Scientist: An aspartate in an acidic loop, met by a lysine, a serine and aromatic rings from the antibody, marks this site on a PH domain-containing protein from Jeotgalicoccus.

The target sequence is MSSVNLPEYTLLSKCELPAEVEEIMIDDERFVTAFKTYRDSVTFTNKRIVFGDSQGLSGKKVEVYSIPYSTINAWSSENAKGIFDVNAEVELWTRAGHLKLKLGKGIDIREIDRLLANAIL

The starting antibody Fv is VH: QVHLVQSGSELKKPGASVKVSCKASGYISTLYSIKWVRQAPGQGLEWMGWINIDTGKPAYAQGFTGRFVFSLDTSVDTAFLEISSLKTEDTGIYYCATRPRLTPEQPEGYGKALHVWGRGTLVTVSS VL: QSVLTQPPSASGTPGQSVNISCSGSSSNIGVNYVYWYQQLPGTAPKLLIYRNNERPSGVPDRFSGSKSDTSASLAISGLRSEDEADYYCATLDSNPPGLLFGGGTKLTVL

Computed backbone of the complex, before any changes:
């Protein structure tokens, strides 16, 4: 079965737990860390990665996409190798498809890798 | 909206057992779990843990993994807290509380905050 | 073992403002939302503030919350005699998940 390519996300900076993610978290779910992206956010909990788009309208219609850690088959971590224009990257192969997280300046790839290892293994 | 109705006060001797009830009414389909909070006389609020309504599986905070048992009777929409081998330091008010799930009919939520509380059940343990 | 520290008491006169502090750590308040509960004498706790500074429907705007680093504060402006109550801060704790409550602050309105 070939994997489906999901959207690419660039993690720009750490942020606090998005309100829309807090609302859908279950009782034994804990916030670990979150990052702003260009349009959206990426939240890591102890159970899943949540990709959210918070609309600025008062209607609060938010679509979230969750990838449970149990559905991640493999991941890779690749540092930027002295090339000014290349971000460090983490790639995930999941039951829902393949996705890529580019890491902005100052985002520690080893923190992401350890987080994934602790959650998946 | 959902309401939680707790059983009345209990007076017990050390060594006895007590079973406090917490009956849900109203929009009970929005319930996910029932949380338990203790308040000793003149003291603050203390988290005890919770029970999942759908699975019946409890989770206990540190210090509540022994003599304290959470249970459900879904036939009467009631959660229970049972305390065995009562000690005088178990004296206090026991609250049940919850946060209902959002629905189209009740779209406003308060995150993980507990905003629906029972009135509390006073348990007095004295010799 | 996590602890949220509040002053045990606070006081003010009607019309004044008071602040109630809540000190935690980088592993609780530093990374989690803060909630505030009001407990009137002889009653169950009532949610007063959620998500650091948001008010549930029915809570007057003279109640406000703030959070900075590992501390939080509840501010009550235009103090009224009916505000005499115990006030608890709370935040999420780690394992097992649940609310960690502060020790409470007894507010007296003189």
């Amino acid at each position: 079965m070939s994997s489906v390519n999901l959207p690419e996300y660039t993690l720009l900076s750490k942020c606090e737990l998005p309100a829309e993610v807090e609302e859908i978290m279950i009782d034994d779910e804990r916030f670990v860390t979150a990052f702003k992206t260009y349009r959206d956010s990426v939240t890591f909990t102890n159970k899943r990665i949540v990709f959210g788009d918070s609309q600025g309208l008062s209607g609060k219609k938010v679509e979230v996409y969750s990838i449970p850690y149990s559905t991640i088959n493999a991941w890779s971590s690749e540092n930027a190798k002295g090339i000014f224009d290349v971000n460090a990257e983490v790639e995930l192969w999941t039951r829902a498809g393949h996705l890529k997280l580019k890491l902005g300046k100052g985002i520690d790839i080893r923190e992401i890798d350890r987080l994934l290892a602790n959650a998946i293994l | 909206q959902v309401h939680l109705v707790q059983s009345g006060s209990e007076l017990k001797k050390p060594g006895a057992s007590v079973k406090v009830s917490c009956k849900a009414s109203g929009y009970i389909s929005t319930l996910y779990s029932i949380k338990w909070v203790r308040q000793a006389p003149g003291q603050g609020l203390e988290w005890m843990g919770w029970i999942n309504i759908d699975t019946g599986k409890p989770a206990y905070a540190q210090g509540f993994t022994g003599r304290f048992v959470f249970s459900l009777d879904t036939s009467v929409d009631t959660a229970f807290l049972e305390i065995s081998s009562l000690k005088t330091e178990d004296t206090g008010i026991y609250y049940c509380a919850t946060r209902p799930r959002l629905t189209p009919e009740q779209p406003e939520g308060y995150g993980k905050a507990l905003h629906v509380w029972g009135r509390g059940t006073l348990v007095t343990v004295s010799s | 073992q996590s602890v949220l520290t509040q002053p045990p008491s606070a006081s003010g006169t009607p019309g004044q403002s008071v602040n109630i502090s809540c000190s935690g750590s980088s592993s609780n308040i530093g990374v989690n939302y803060v909630y505030w509960y009001q407990q009137l004498p002889g009653t169950a706790p009532k949610l007063l503030i959620y998500r650091n500074n948001e008010r549930p429907s029915g809570v007057p705007d003279r109640f406000s919350g703030s959070k900075s680093d590992t501390s939080a504060s509840l501010a009550i402006s235009g103090l009224r005699s009916e505000d005499e109550a115990d006030y608890y801060c709370a935040t999420l704790d780690s394992n097992p998940p649940g609310l960690l409550f502060g020790g409470g602050t007894k507010l007296t309105v003189l």

Colleague: That aspartate is D27, and nearby E22 and E23 sit in a helix. H: and L: mark the binder's heavy and light chains, each numbered sequentially; target residues have no prefix. All structures and binding effects here are computed, with no experimental test.

Scientist: Take H:G109->R + L:R51->V. The CDR-H3 glycine grazes E23, while the CDR-L2 arginine forms salt bridges with E22 and E23 and hydrogen-bonds to the A19 backbone. Is this variant better, worse or the same?

Colleague: Predicted to be far worse, with no reliable pose. Valine cannot pair with the glutamates, a likely cost, though the other swap may contribute.

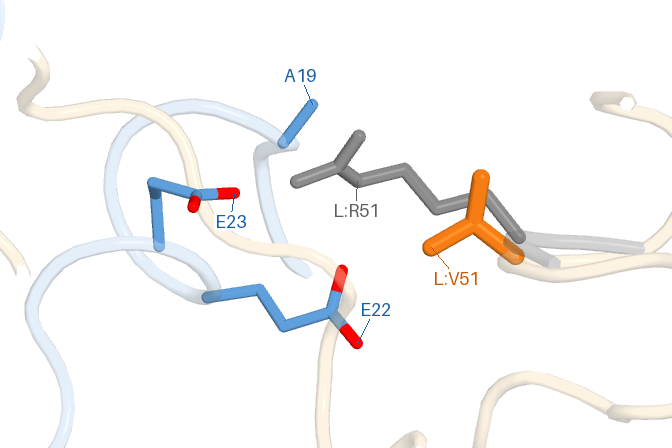
L:R51->V near A19, E22 and E23, laid onto the incumbent's pose, with the old side chain gray, the new one orange and target residues blue. These views use one predicted model apiece and draw its polar contacts as dashes; a bond that most other predictions lack is treated as absent in the text.

Scientist: In H:Y110->P + L:R51->F + L:S94->N, that arginine changes alongside residues that brush E23 and R30, respectively. Is affinity lost?

Colleague: Yes, predicted affinity falls steeply, and the placement is uncertain. Phenylalanine offers no charge, and proline could distort CDR-H3.

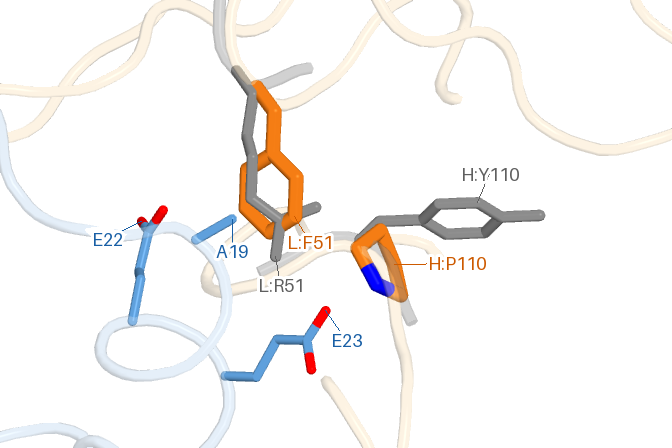
L:R51->F and H:Y110->P near A19, E22 and E23.

Scientist: H:Y32->F + H:Y110->G + L:S94->T alters those light contacts again, plus a CDR-H1 tyrosine resting against I26 and D27. Should we expect improvement?

Colleague: No, expect a large decline, with no dependable binding mode. Glycine may loosen CDR-H3, but the swaps cannot be separated.

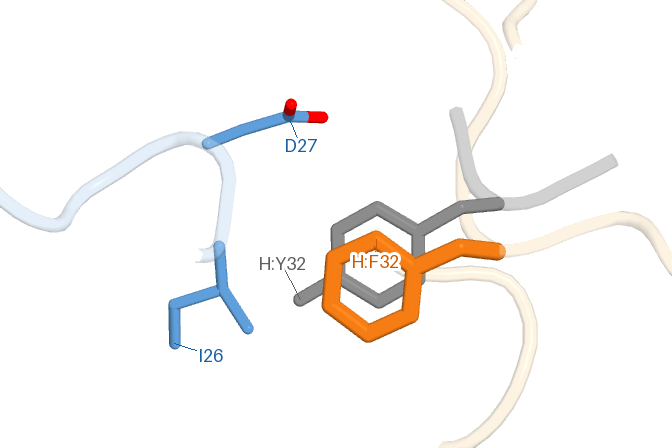
H:Y32->F beside I26 and D27.

Scientist: H:G111 hydrogen-bonds to E23 through its backbone, and L:N32 in CDR-L1 just reaches F31. Is H:G111->S + L:N32->R beneficial?

Colleague: No, it is predicted to be highly detrimental, leaving the docking unresolved. The glycine's position may lack room for a side chain, or arginine may suit F31's surroundings poorly.

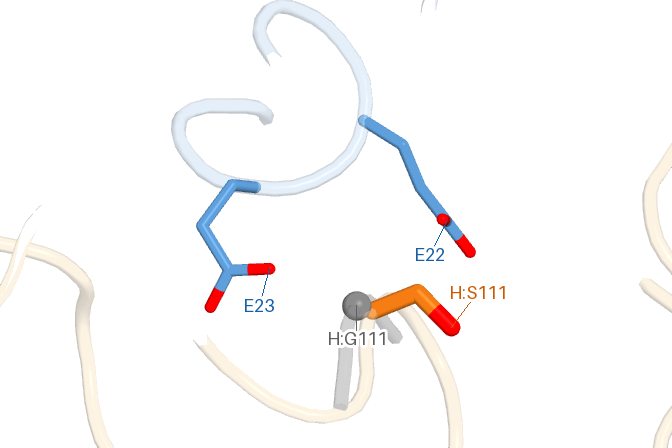
H:G111->S near E22 and E23, laid onto the incumbent's pose.

Scientist: L:N52 in CDR-L2 skims E16. Is L:N52->S likely to hurt?

Colleague: No, the modelled interaction stays about the same. Serine makes no lasting contact, suggesting that the original adds little. The incumbent stays.

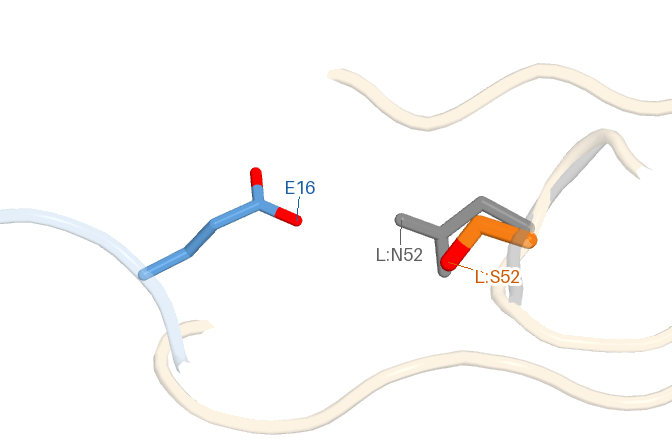
L:N52->S near E16.

Scientist: What does L:R51->Y alone do to binding strength, given the arginine's hold on A19, E22 and E23?

Colleague: Predicted strength drops sharply, and no credible pose emerges. This isolates the position. Valine, phenylalanine and tyrosine all lack the positive charge that these glutamates seem to need.

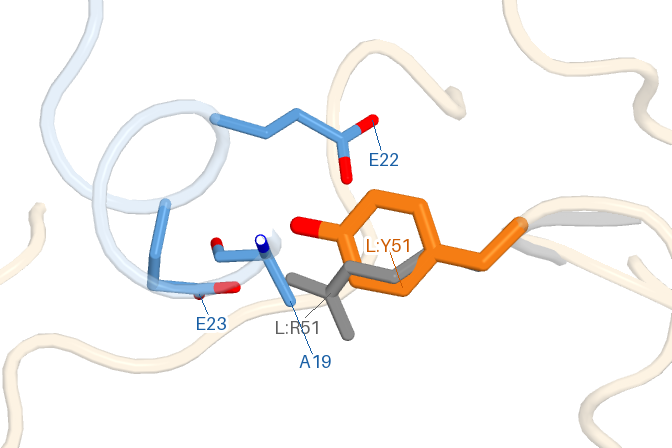
L:R51->Y near A19, E22 and E23, laid onto the incumbent's pose.

Scientist: H:L31 in CDR-H1 has no stable target contact, and H:W50 in CDR-H2 lies against D27 and D28. How does H:L31->I + H:W50->Y compare?

Colleague: Better, by prediction, so it becomes the incumbent. Tyrosine keeps only the D27 contact and isoleucine stays off the target, so the contacts don't explain the gain.

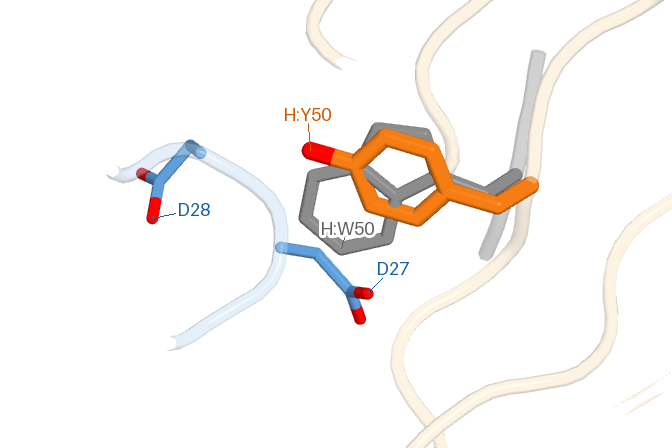
H:W50->Y beside D27 and D28.

Scientist: H:K35 forms a salt bridge with D27, and L:P97 in CDR-L3 leans on D28. Does H:K35->R + L:P97->S lose affinity?

Colleague: Yes, a great deal in the prediction, which settles on no clear pose. Arginine preserves the charge but may be too bulky, and serine may relax a loop that proline stiffens.

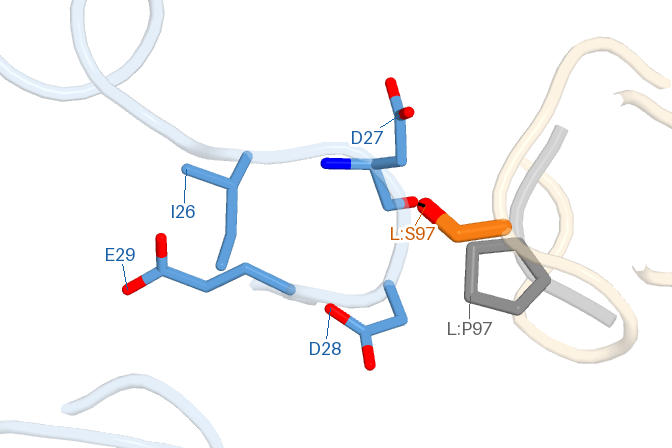
L:P97->S near I26, D27, D28 and E29.

Scientist: In CDR-H3, H:P104 makes no steady contact, while H:K112 lies along E22 and hydrogen-bonds to the I26 and E29 backbones. Should H:P104->R + H:K112->A improve the binder?

Colleague: No, expect a decline. Alanine keeps the E22 contacts, including a bond from its own backbone, but loses those to the loop, and arginine adds none. Lysine's long reach to backbone carbonyls probably matters.

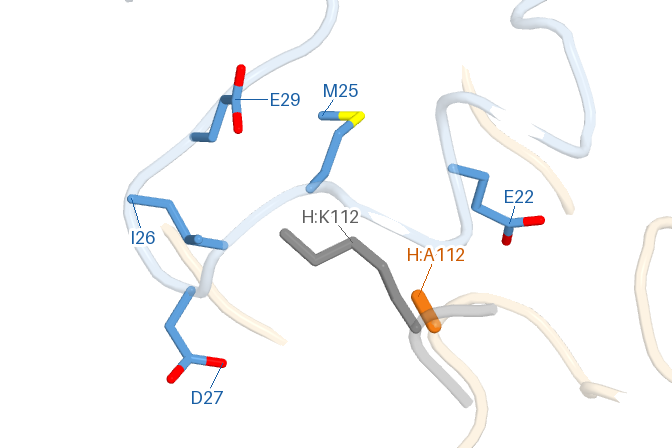
H:K112->A with E22, M25, I26, D27 and E29.

Scientist: H:Y50->W + H:K112->S + L:Y33->H changes the ring on D27, that same lysine, and a CDR-L1 tyrosine that contacts E22 and bonds to the L17 and A19 backbones. Does it benefit engagement?

Colleague: No, it is modelled as detrimental. Tryptophan regains D28, H:Y110 bonds to E23, and L:K67 pairs with E16. But serine only grazes E22 and histidine drops the A19 bond, losses that plausibly outweigh the gains.

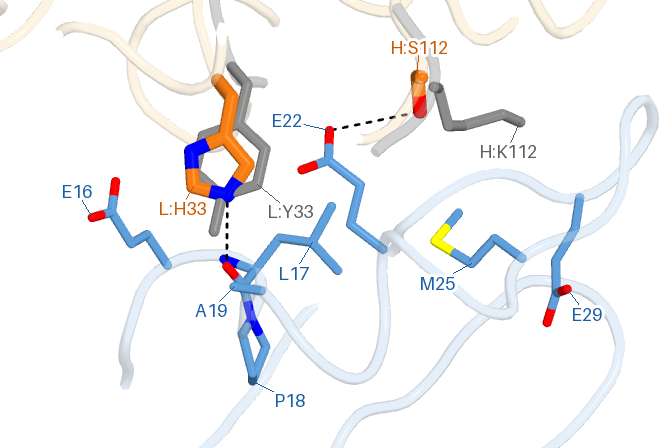
L:Y33->H and H:K112->S with E16, L17, P18, A19, E22, M25 and E29.

Scientist: In H:N52->D + H:A113->G + L:N52->S, neither heavy-chain residue has a steady contact, and the light-chain one skims E16. Is that likely to hurt?

Colleague: Yes, badly in the prediction, with no trustworthy pose. The serine was neutral alone, so suspicion falls on added negative charge near an acidic site, or a floppier CDR-H3.

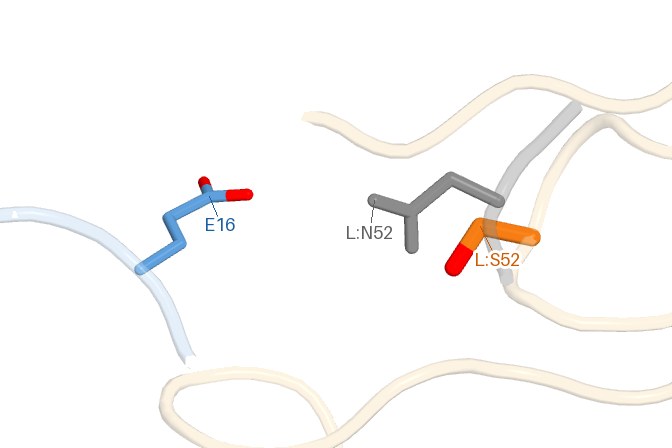
L:N52->S near E16.

Scientist: H:L102 in CDR-H3 nestles against E23, which H:G111 also bonds. What is the impact of H:L102->Y + H:G111->D?

Colleague: Computed binding strength decreases greatly, and the complex is poorly defined. Crowding is plausible, and aspartate could also repel the glutamates.

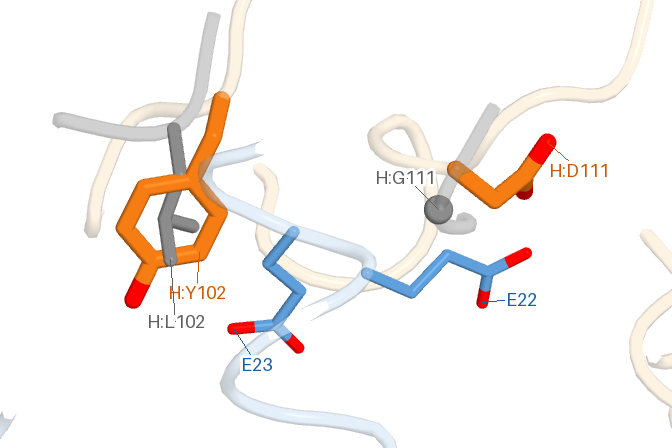
H:L102->Y and H:G111->D near E22 and E23.

Scientist: H:Y32->H + H:L102->A + H:G111->Y changes both those E23 partners and the ring against I26 and D27. Better, worse or the same?

Colleague: Far worse as modelled, without a convincing placement. Every replacement of H:G111 so far accompanies a steep decline, consistent with tight space, though none comes alone.

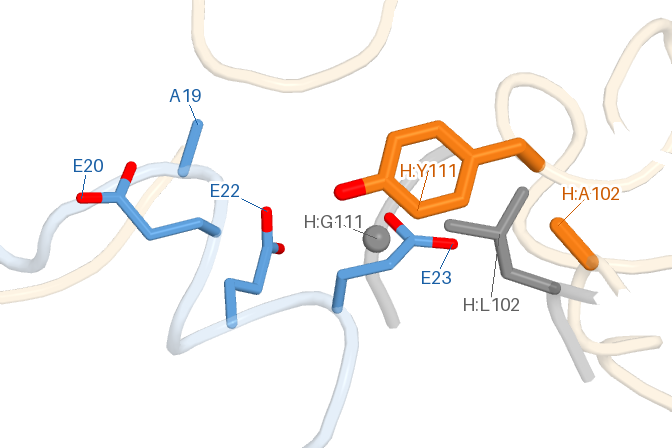
H:G111->Y and H:L102->A near A19, E20, E22 and E23, laid onto the incumbent's pose.

Scientist: L:N32 makes only glancing contact with F31. Does L:N32->L lose affinity?

Colleague: No, it gains predicted affinity and becomes the incumbent. Leucine settles against F31, probably a better nonpolar match than asparagine, or the arginine tried earlier. L:V31 gains a backbone bond with L17, H:R99 trades its M25 bond for an E23 salt bridge, and H:K112 bonds to the M25 backbone. The backbone bonds from H:G111 to E23 and H:K112 to E22 disappear.

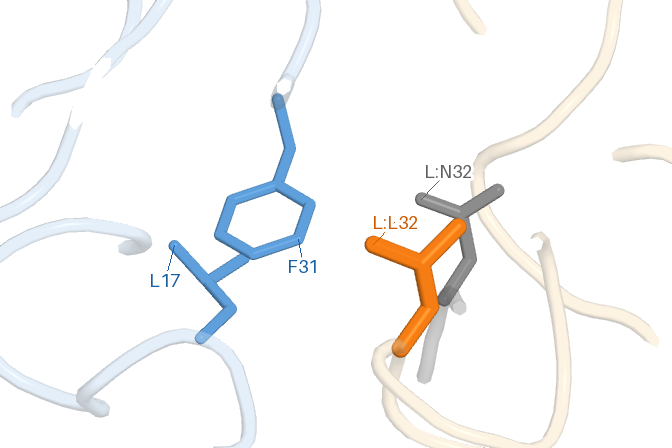
L:N32->L beside L17 and F31.

Scientist: H:Y50 contacts D27, H:D54 in CDR-H2 has no steady partner, and L:N52 now hydrogen-bonds to E16. Should we expect improvement from H:Y50->W + H:D54->I + L:N52->S?

Colleague: Yes, improvement is expected, and this is the new incumbent. Tryptophan covers D27 and D28, H:K112 regains its E22 bond, and L:Y33 reaches P18, while H:Y32 leaves D27. Neither isoleucine nor serine holds the target. Removing a negative charge may help near this acidic surface, but no swap earns the credit alone.

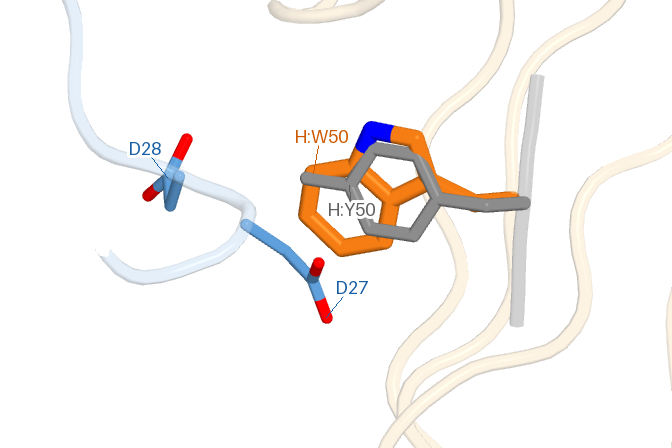
H:Y50->W beside D27 and D28.

Scientist: H:K112 now engages E22 and the M25 backbone, and L:P97 sits against D28, E29 and R30. Is H:K112->R + L:P97->Y beneficial?

Colleague: No, it is predicted to be strongly detrimental. Arginine keeps E22 and bonds to the I26, D27 and E29 backbones, while tyrosine keeps proline's contacts and bonds to N46. Yet the M25 bond goes, and L:S94 and L:N95 lose their bonds to R30. Replacing proline may reshape CDR-L3, as suspected with serine.

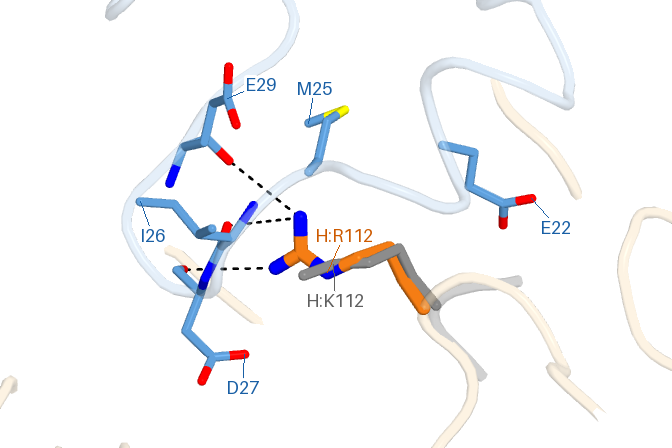
H:K112->R with E22, M25, I26, D27 and E29.

Scientist: Which design comes out best overall?

Colleague: The incumbent, carrying H:L31->I + H:D54->I + L:N32->L + L:N52->S, with H:W50 restored. It is predicted to bind far better than the start, with moderate confidence in its interface.

Its sequence is VH: QVHLVQSGSELKKPGASVKVSCKASGYISTIYSIKWVRQAPGQGLEWMGWINIITGKPAYAQGFTGRFVFSLDTSVDTAFLEISSLKTEDTGIYYCATRPRLTPEQPEGYGKALHVWGRGTLVTVSS VL: QSVLTQPPSASGTPGQSVNISCSGSSSNIGVLYVYWYQQLPGTAPKLLIYRSNERPSGVPDRFSGSKSDTSASLAISGLRSEDEADYYCATLDSNPPGLLFGGGTKLTVL

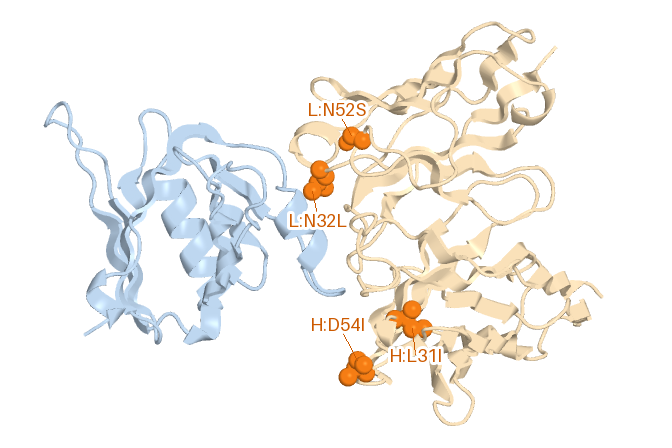
The whole final complex, with the target pale blue, the binder pale orange and side chains that differ from the start as orange spheres.

Scientist: So what does this target want from a binder?

Colleague: The predictions favor positive charges facing its acids: L:R51 at E22 and E23, H:K35 at D27, and framework L:K67 at E16. They favor hydrogen-bond donors, with H:S33 at D27, L:Y35 at E22, and L:Y33 and H:K112 reaching the target's backbone. Nonpolar contact comes from L:L32 at L17 and F31, H:L102 at E23, and an aromatic ring at H:W50 over D27. In CDR-L3, they favor keeping L:P97 and the neighboring bonds to R30.

The clearest thing to avoid is an uncharged replacement for L:R51. On the weaker evidence of combined swaps, the predictions also disfavor replacing H:G111, H:Y110 or H:K112, adding acidic residues near the site, and assuming that arginine can stand in for lysine.